How does a small binder grip a helical surface that is part oily and part charged? That is the problem on NfuA, an iron-sulfur cluster biogenesis protein, here from the Terrabacteria group. Its hydrophobic side chains lie beside a run of acidic ones, and burying a charge without a partner is costly.

The target sequence is: MNNDIELRIKAIIDKVRPFLISDGGNLEFVKYEDNIVYVKLTGACQDCPMLDVTLKDGIEELIINEIPEVKEVKNID

The binder is a nanobody, starting from: QVQLQESGGGLVQAGGSLRLSCTASGRTSDVVKMGWFRQAPGKEREFVATVGTARGITDYADSVKGRFTISRDNAKNTVYLQMNSLKPEDTAVYYCAADDVIAVLQRKGFAYWGQGTQVTVSS

In silico complex, binder last:
């Protein structure tokens, strides 16, 4: 049952969302499936290469640090 | 805040080896990347190596690839830089740097810096 992990992921996302909103972006939880977190990550420059840095170096690293069961974080466009 | 403390610098002959350490303390739970930069006198600070705190993904400057290895202690907030085959041009003050998730999200570069440790490589 993934409910406890899902609640923990949502808490992490809620912690960081305000910093993305302040830069004109957003981060939304979509689903947790097969140890992969799916999110919708938007920014001021959605097509720019810095979106990968935000996702992989920031959000993914933080989530895996706190929830080691998570395999990766993917953006759903 | 995060405090960084470097150690392990010193004087070494060309071709020699040195191992630098950096320990993070304070609010380290949000630290997602740590690394090393260096600055020789009269030069701009230059990237050396980084490592991610969860997956351990490393990145290196071309000038040190194959000679330097960055690693992280899985039980501590400590990173190491193993420097082999040292050259006089590696002489610099080496700074530890750390990035927290907020600084990464806001694209602010590395948020925290140590005071630096001198590495001198004699010919």
């Amino acid at each position: 049952m993934n409910n406890d992990i899902e609640l923990r992921i949502k808490a992490i996302i809620d912690k960081v969302r305000p910093f993305l909103i302040s830069d004109g972006g957003n981060l939304e939880f979509v689903k947790y499936e097969d140890n992969i977190v799916y999110v919708k990550l938007t920014g001021a420059c959605q097509d720019c290469p810095m979106l990968d840095v935000t996702l992989k170096d920031g959000i993914e690293e933080l989530i895996i640090n706190e929830i080691p069961e998570v395999k990766e974080v993917k953006n759903i466009d | 805040q995060v405090q960084l403390q470097e150690s392990g610098g010193g004087l070494v002959q060309a071709g020699g080896s040195l191992r630098l350490s950096c320990t993070a303390s304070g609010r380290t739970s949000d630290v997602v990347k740590m690394g090393w930069f260096r600055q020789a006198p009269g030069k701009e600070r230059e990237f050396v190596a980084t490592v991610g705190t969860a997956r351990g993904i490393t990145d290196y400057a071309d000038s040190v690839k194959g000679r330097f290895t960055i690693s992280r202690d899985n039980a501590k907030n400590t990173v190491y830089l193993q420097m082999n085959s040292l050259k006089p041009e590696d002489t610099a003050v080496y700074y530890c740097a750390a990035d927290d998730v907020i600084a990464v999200l806001q694209r602010k570069g590395f948020a925290y810096w140590g005071q630096g440790t001198q590495v001198t490589v004699s010919s």

Numbering runs sequentially along each chain, with no antibody scheme. Every structure and every verdict on binding here is computed, not measured. Each trial makes its swaps in the parent, the best binder so far.

What happens to affinity when L105S goes into the binder's CDR3 loop?

Result: Predicted affinity falls. Leu105 nestles against the target's Val16, Leu20, Thr54 and Ile59, whereas the serine variant cannot be placed reliably. A small polar side chain probably leaves this oily patch unfilled.

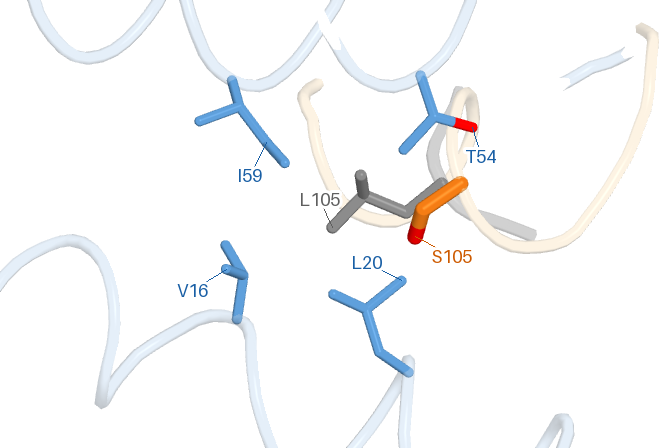
L105S beside target Val16, Leu20, Thr54 and Ile59, with the old side chain gray, the new one orange and the target blue. Here and below, any dashes link polar atoms that lie close in one sampled model; a bond that most other predictions lack is treated as absent in the text.

Suppose we introduce D30Y and L105I. What happens to binding?

Result: Predicted binding increases, and both swaps are kept. In CDR1, Asp30 pairs with target Lys15 but sits near the like charge of Glu66. Tyrosine gives up both, only grazing Lys15 and Leu62. Ile105 shifts its packing to target Phe19 and Leu20. Either swap could be responsible.

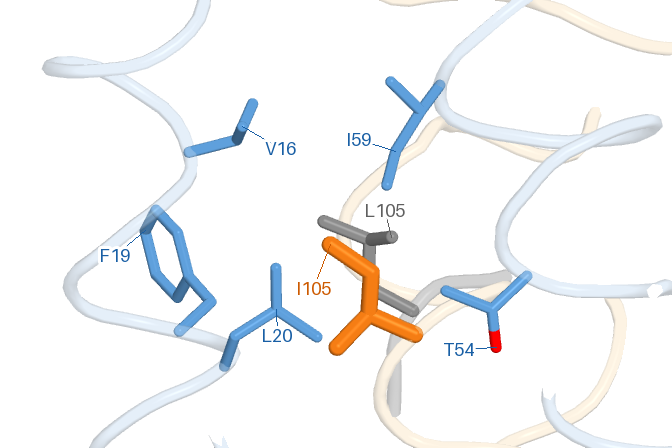
L105I with target Val16, Phe19, Leu20, Thr54 and Ile59.

Does the A103S variant bind better or worse than the parent?

Result: Better, by prediction, so it becomes the parent. Neither side chain makes lasting contact from this CDR3 position. Elsewhere, binder Tyr30 settles onto target Leu62 and binder Val104 onto target Asp57, suggesting an indirect effect.

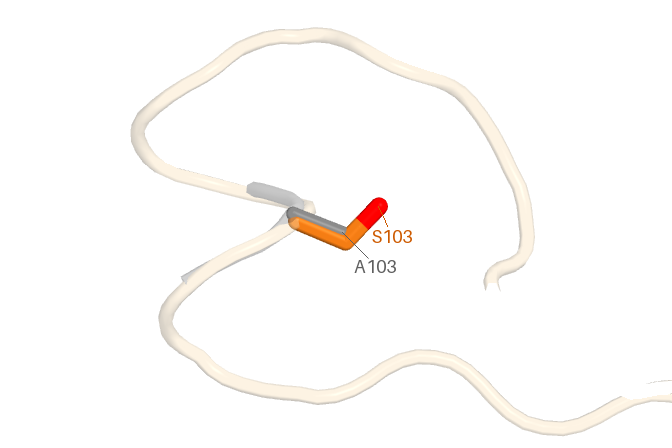
A103S, with no target residue close enough to draw.

Do T53R and R55S, both in CDR2, loosen the binder's hold?

Result: Yes, the modeled hold is reduced. Arg53 preserves threonine's hydrogen bonds to target Glu61 and Asn65. Ser55 still bonds to Glu61 but forfeits Arg55's salt bridges to target Asp57, Glu60 and Glu61. That lost charge pairing is the likelier culprit.

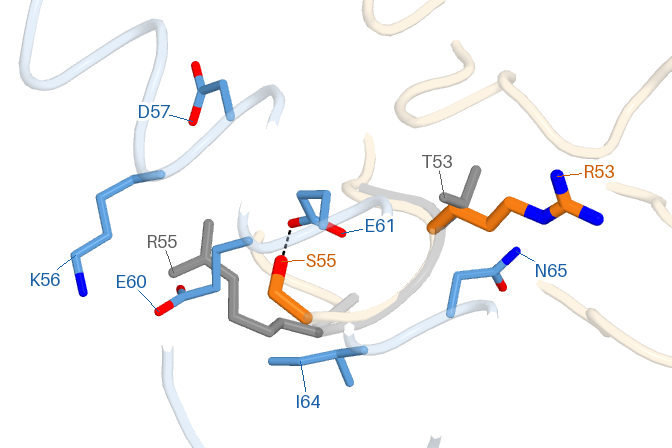
T53R and R55S near target Asp57, Glu60, Glu61 and Asn65.

How does affinity respond to T53F?

Result: Computed affinity falls. Phenylalanine merely brushes target Glu61 and Asn65, losing both of Thr53's hydrogen bonds. The bond from binder Val31's backbone to Asn65 also goes, as does the salt bridge from binder Lys33 to target Asp57. A bulky nonpolar ring seems ill suited to this polar spot.

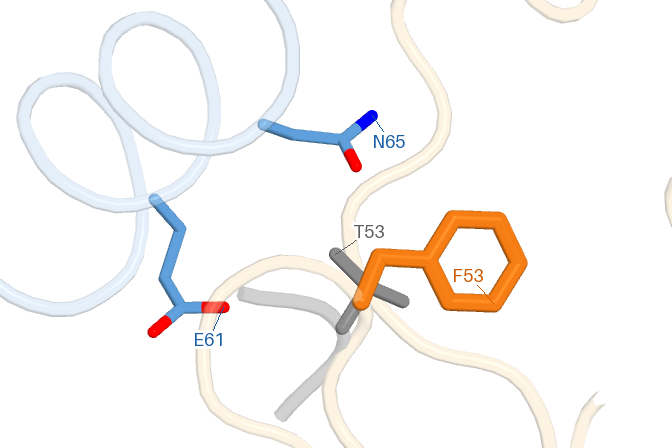
T53F with target Glu61 and Asn65.

If we introduce I105L, what does binding do?

Result: Predicted binding decreases. Leucine keeps target Leu20 but trades Phe19 for Ile59, and binder Val101 slips off target Val16. This lone swap shows isoleucine is preferred in this parent, presumably for its shape, since the two are isomers.

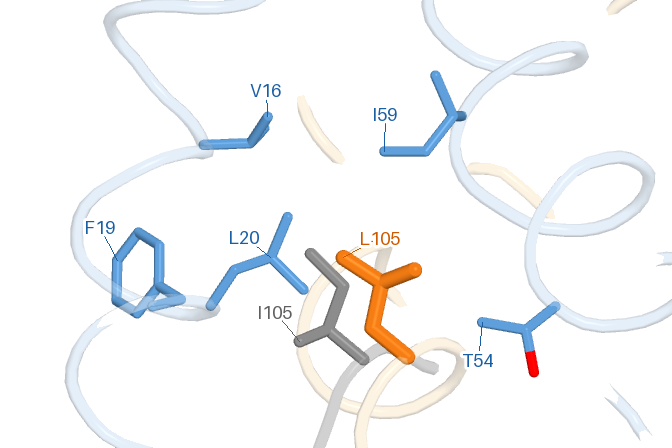
I105L among target Val16, Phe19, Leu20, Thr54 and Ile59.

Is a variant with T53A and A54N a better or worse binder?

Result: Far worse in the prediction, with no trustworthy bound structure. In the parent, Ala54 lies against target Glu61 and Ile64 while its backbone bonds to Glu61 and Asn65. Asparagine may crowd that fit, and Ala53 lacks threonine's hydrogen-bonding hydroxyl. The two effects cannot be separated.

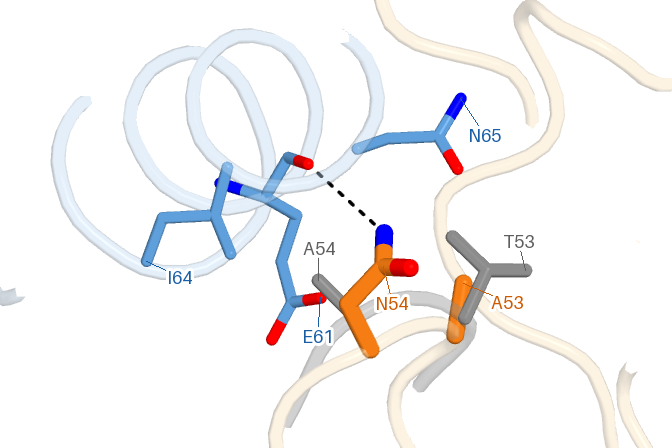
T53A and A54N beside target Glu61, Ile64 and Asn65.

Do Y30T and K33R, both in CDR1, weaken the hold?

Result: Yes, the predicted hold weakens. Thr30 hardly reaches target Leu62, where tyrosine rests. Arg33, though still positive, fails to keep lysine's salt bridge to target Asp57. Either loss could matter.

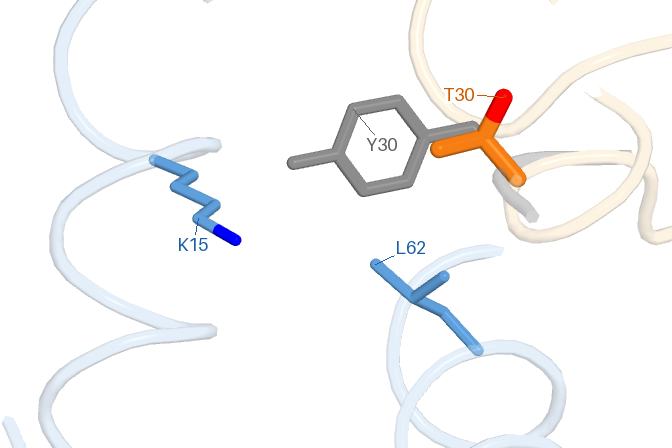
Y30T with target Lys15 and Leu62.

What do K33R and V101T together do to affinity?

Result: Predicted affinity falls sharply. Arg33 again misses target Asp57. In CDR3, Thr101 retains valine's contacts with target Gly58 and Leu62 but loses Val16. Putting a hydroxyl in place of a methyl is plausibly costly in such oily surroundings, though this swap is not tested alone.

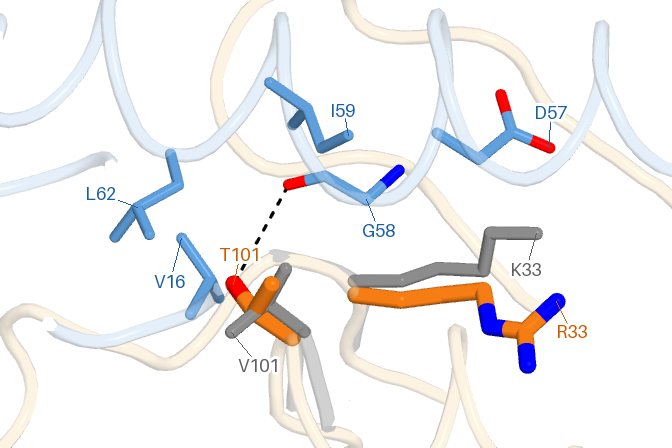
K33R and V101T near target Val16, Asp57, Gly58 and Leu62.

Suppose we make I102H and R107K in CDR3. What happens to binding?

Result: Modeled binding decreases. His102 still leans on target Phe19 but is more polar than isoleucine. Lys107 stays against target Met50 without arginine's hydrogen bond to its backbone, and binder Val101 loses target Val16. Keeping the same neighbors is apparently not enough.

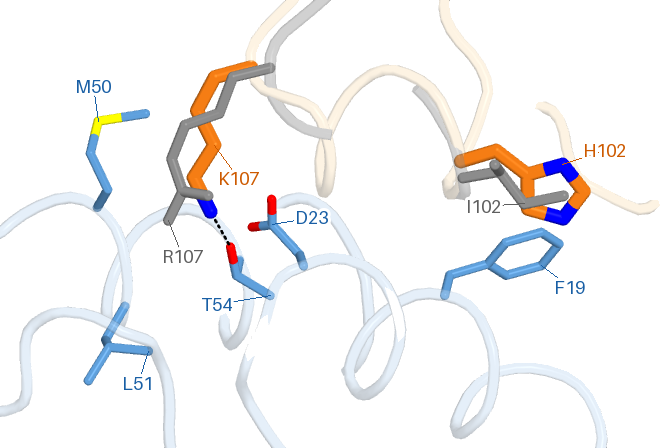
I102H and R107K with target Phe19, Asp23, Met50, Leu51 and Thr54.

Does the variant with G52N and A54Y bind better or worse?

Result: Far worse, by prediction, and its placement on the target is uncertain. Gly52 only skims target Glu61, while Ala54 sits snugly against that helix. Tyrosine may be too large there, although Asn52 could share the blame.

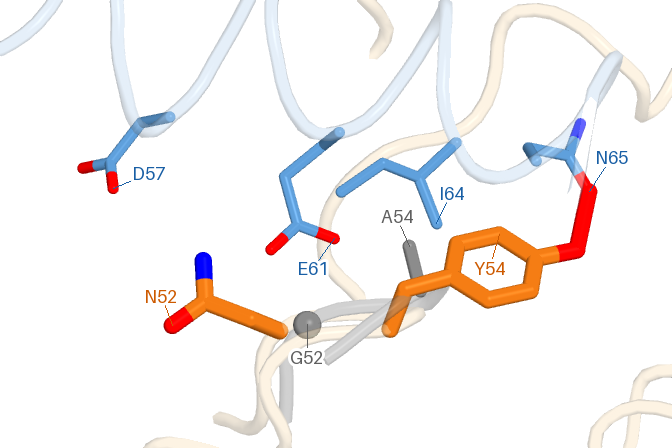
G52N and A54Y near target Asp57, Glu61, Ile64 and Asn65.

Does Y30R reduce the binder's grip?

Result: Yes, the computed grip is reduced. Arginine makes only glancing contact with target Leu62 and gains no salt bridge. The tyrosine ring probably suits that hydrophobic neighbor better.

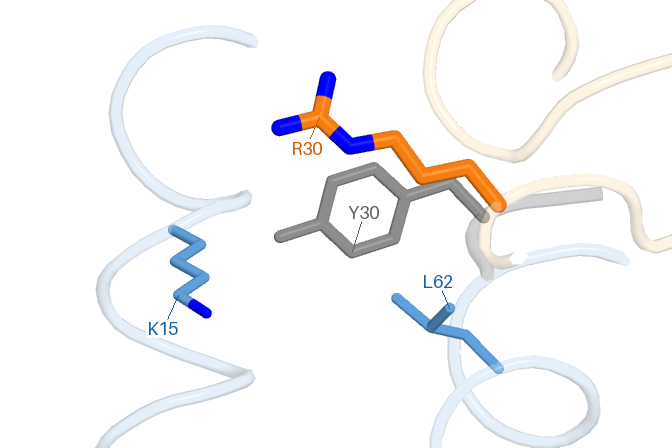
Y30R beside target Lys15 and Leu62.

What happens to affinity with G52R and D99L?

Result: Predicted affinity rises, and both swaps carry forward. Where glycine offers almost nothing, Arg52 lies along target Glu61 and forms a salt bridge with Asp57, which binder Lys33 releases. Binder Tyr30 also leaves target Leu62, and binder Thr53 loses its backbone bond to Glu61. Position 99, in CDR3, has no stable contact before or after. The new bridge is an appealing explanation, but removing Asp99's negative charge may also help.

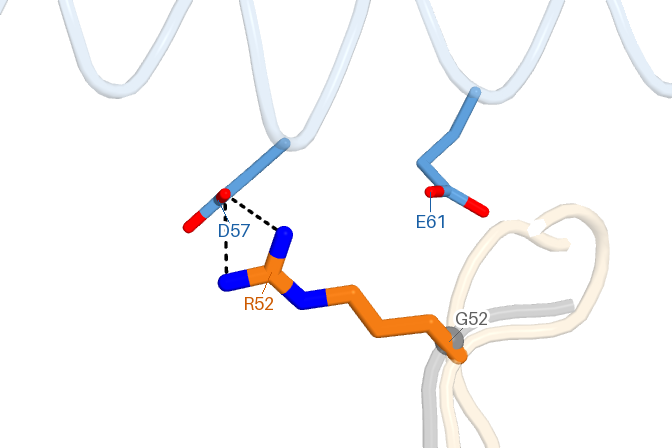
G52R with target Asp57 and Glu61.

If we introduce A54K and I102F, what does binding do?

Result: Predicted binding decreases steeply. Lys54 keeps target Asn65 and reaches Pro68, but abandons alanine's packing on Glu61 and Ile64 and its backbone bond to Glu61. Phe102 adds target Val16 to its Phe19 contact. Suspicion falls on lysine's length, though neither swap is isolated.

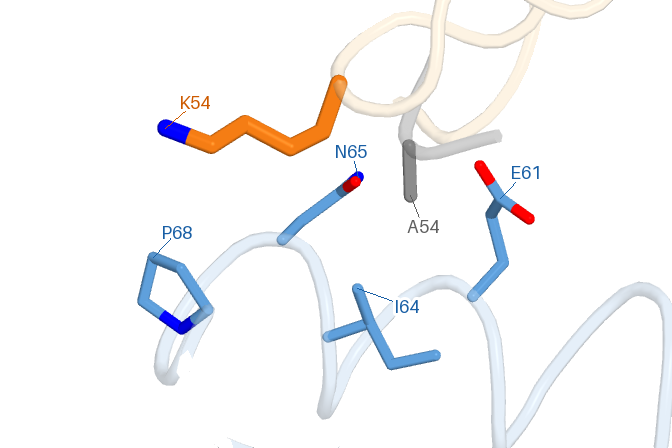
A54K near target Glu61, Ile64, Asn65 and Pro68.

Is a variant carrying K33T and Q106L better or worse than the parent?

Result: Better; predicted binding improves, and both swaps stay. Lys33 has no regular partner in this parent, and neither does threonine. In CDR3, Leu106 grazes target Phe19 and Asp23 as glutamine does, plus Ser22. Binder Thr53 regains its backbone bond to target Glu61, but the swapped residues' own contacts hardly explain the gain.

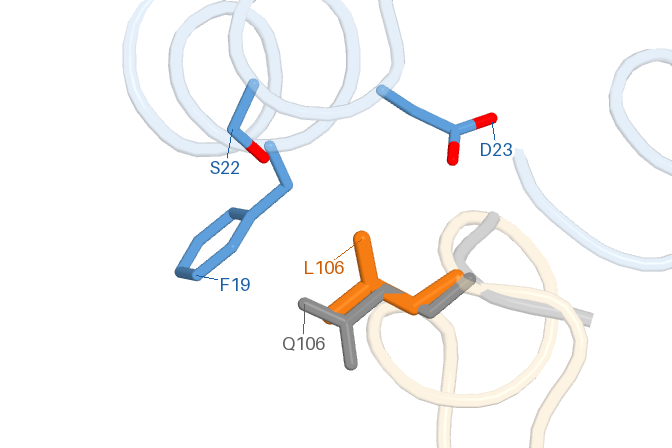
Q106L with target Phe19, Ser22 and Asp23.

Do S29D and I105P loosen the hold?

Result: Yes, the predicted hold is greatly reduced, and no dependable complex emerges. Ser29, in CDR1, sits lightly by target Leu62 and Glu66, so aspartate could bring like charges together. Proline constrains the backbone and removes the isoleucine that covers target Phe19 and Leu20. Both may contribute.

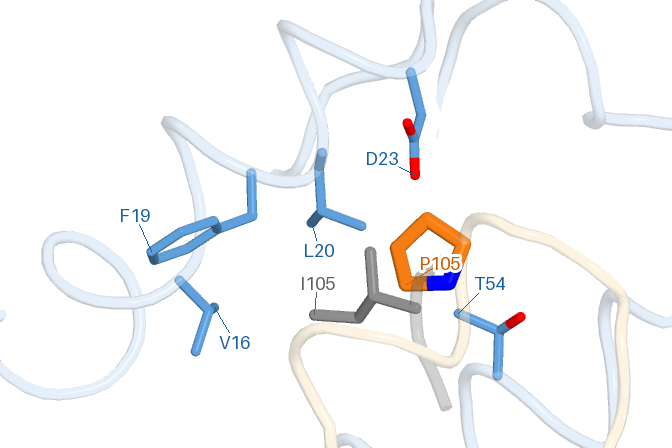
I105P among target Val16, Phe19, Leu20, Asp23 and Thr54.

The best design overall carries D30Y, K33T, G52R, D99L, A103S, L105I and Q106L. It is predicted to bind far better than the start, with a confidently modeled interface.

Its sequence is: QVQLQESGGGLVQAGGSLRLSCTASGRTSYVVTMGWFRQAPGKEREFVATVRTARGITDYADSVKGRFTISRDNAKNTVYLQMNSLKPEDTAVYYCAALDVISVILRKGFAYWGQGTQVTVSS

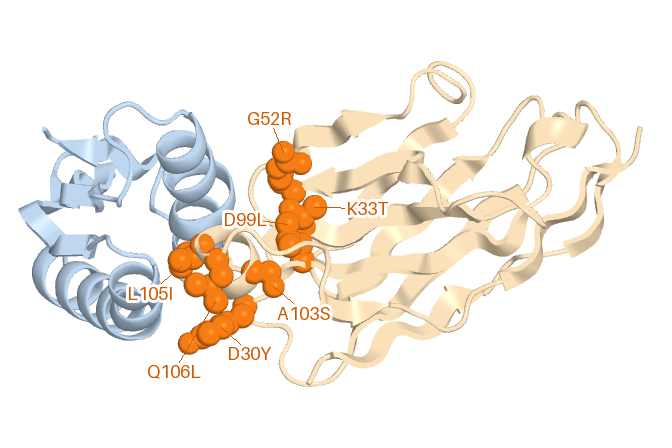
The final complex, with the target pale blue, the binder pale orange and side chains that differ from the start as orange spheres.

So what does this target want? On its oily side, the predictions favor aliphatic CDR3 residues: Ile105 on target Phe19 and Leu20, Ile102 on Phe19, and Val101 on Gly58 and Leu62. Binder Val32 also covers Leu62, and Tyr30 beats arginine despite lacking a firm final contact. Binder Arg107 adds hydrogen bonds to the target's Met50 backbone and Thr54.

On the acidic side, they favor binder Arg52 and Arg55, which between them pair with target Asp57, Glu60 and Glu61. Binder Thr53 and a small Ala54 hold CDR2 close, hydrogen bonding to target Glu61 and Asn65.

They disfavor serine at binder position 105 and phenylalanine at 53. More tentatively, since the evidence comes from paired swaps, avoid larger residues at 54, polar ones at 101 and 102, proline at 105, arginine at 33, and giving up the arginines at 55 and 107.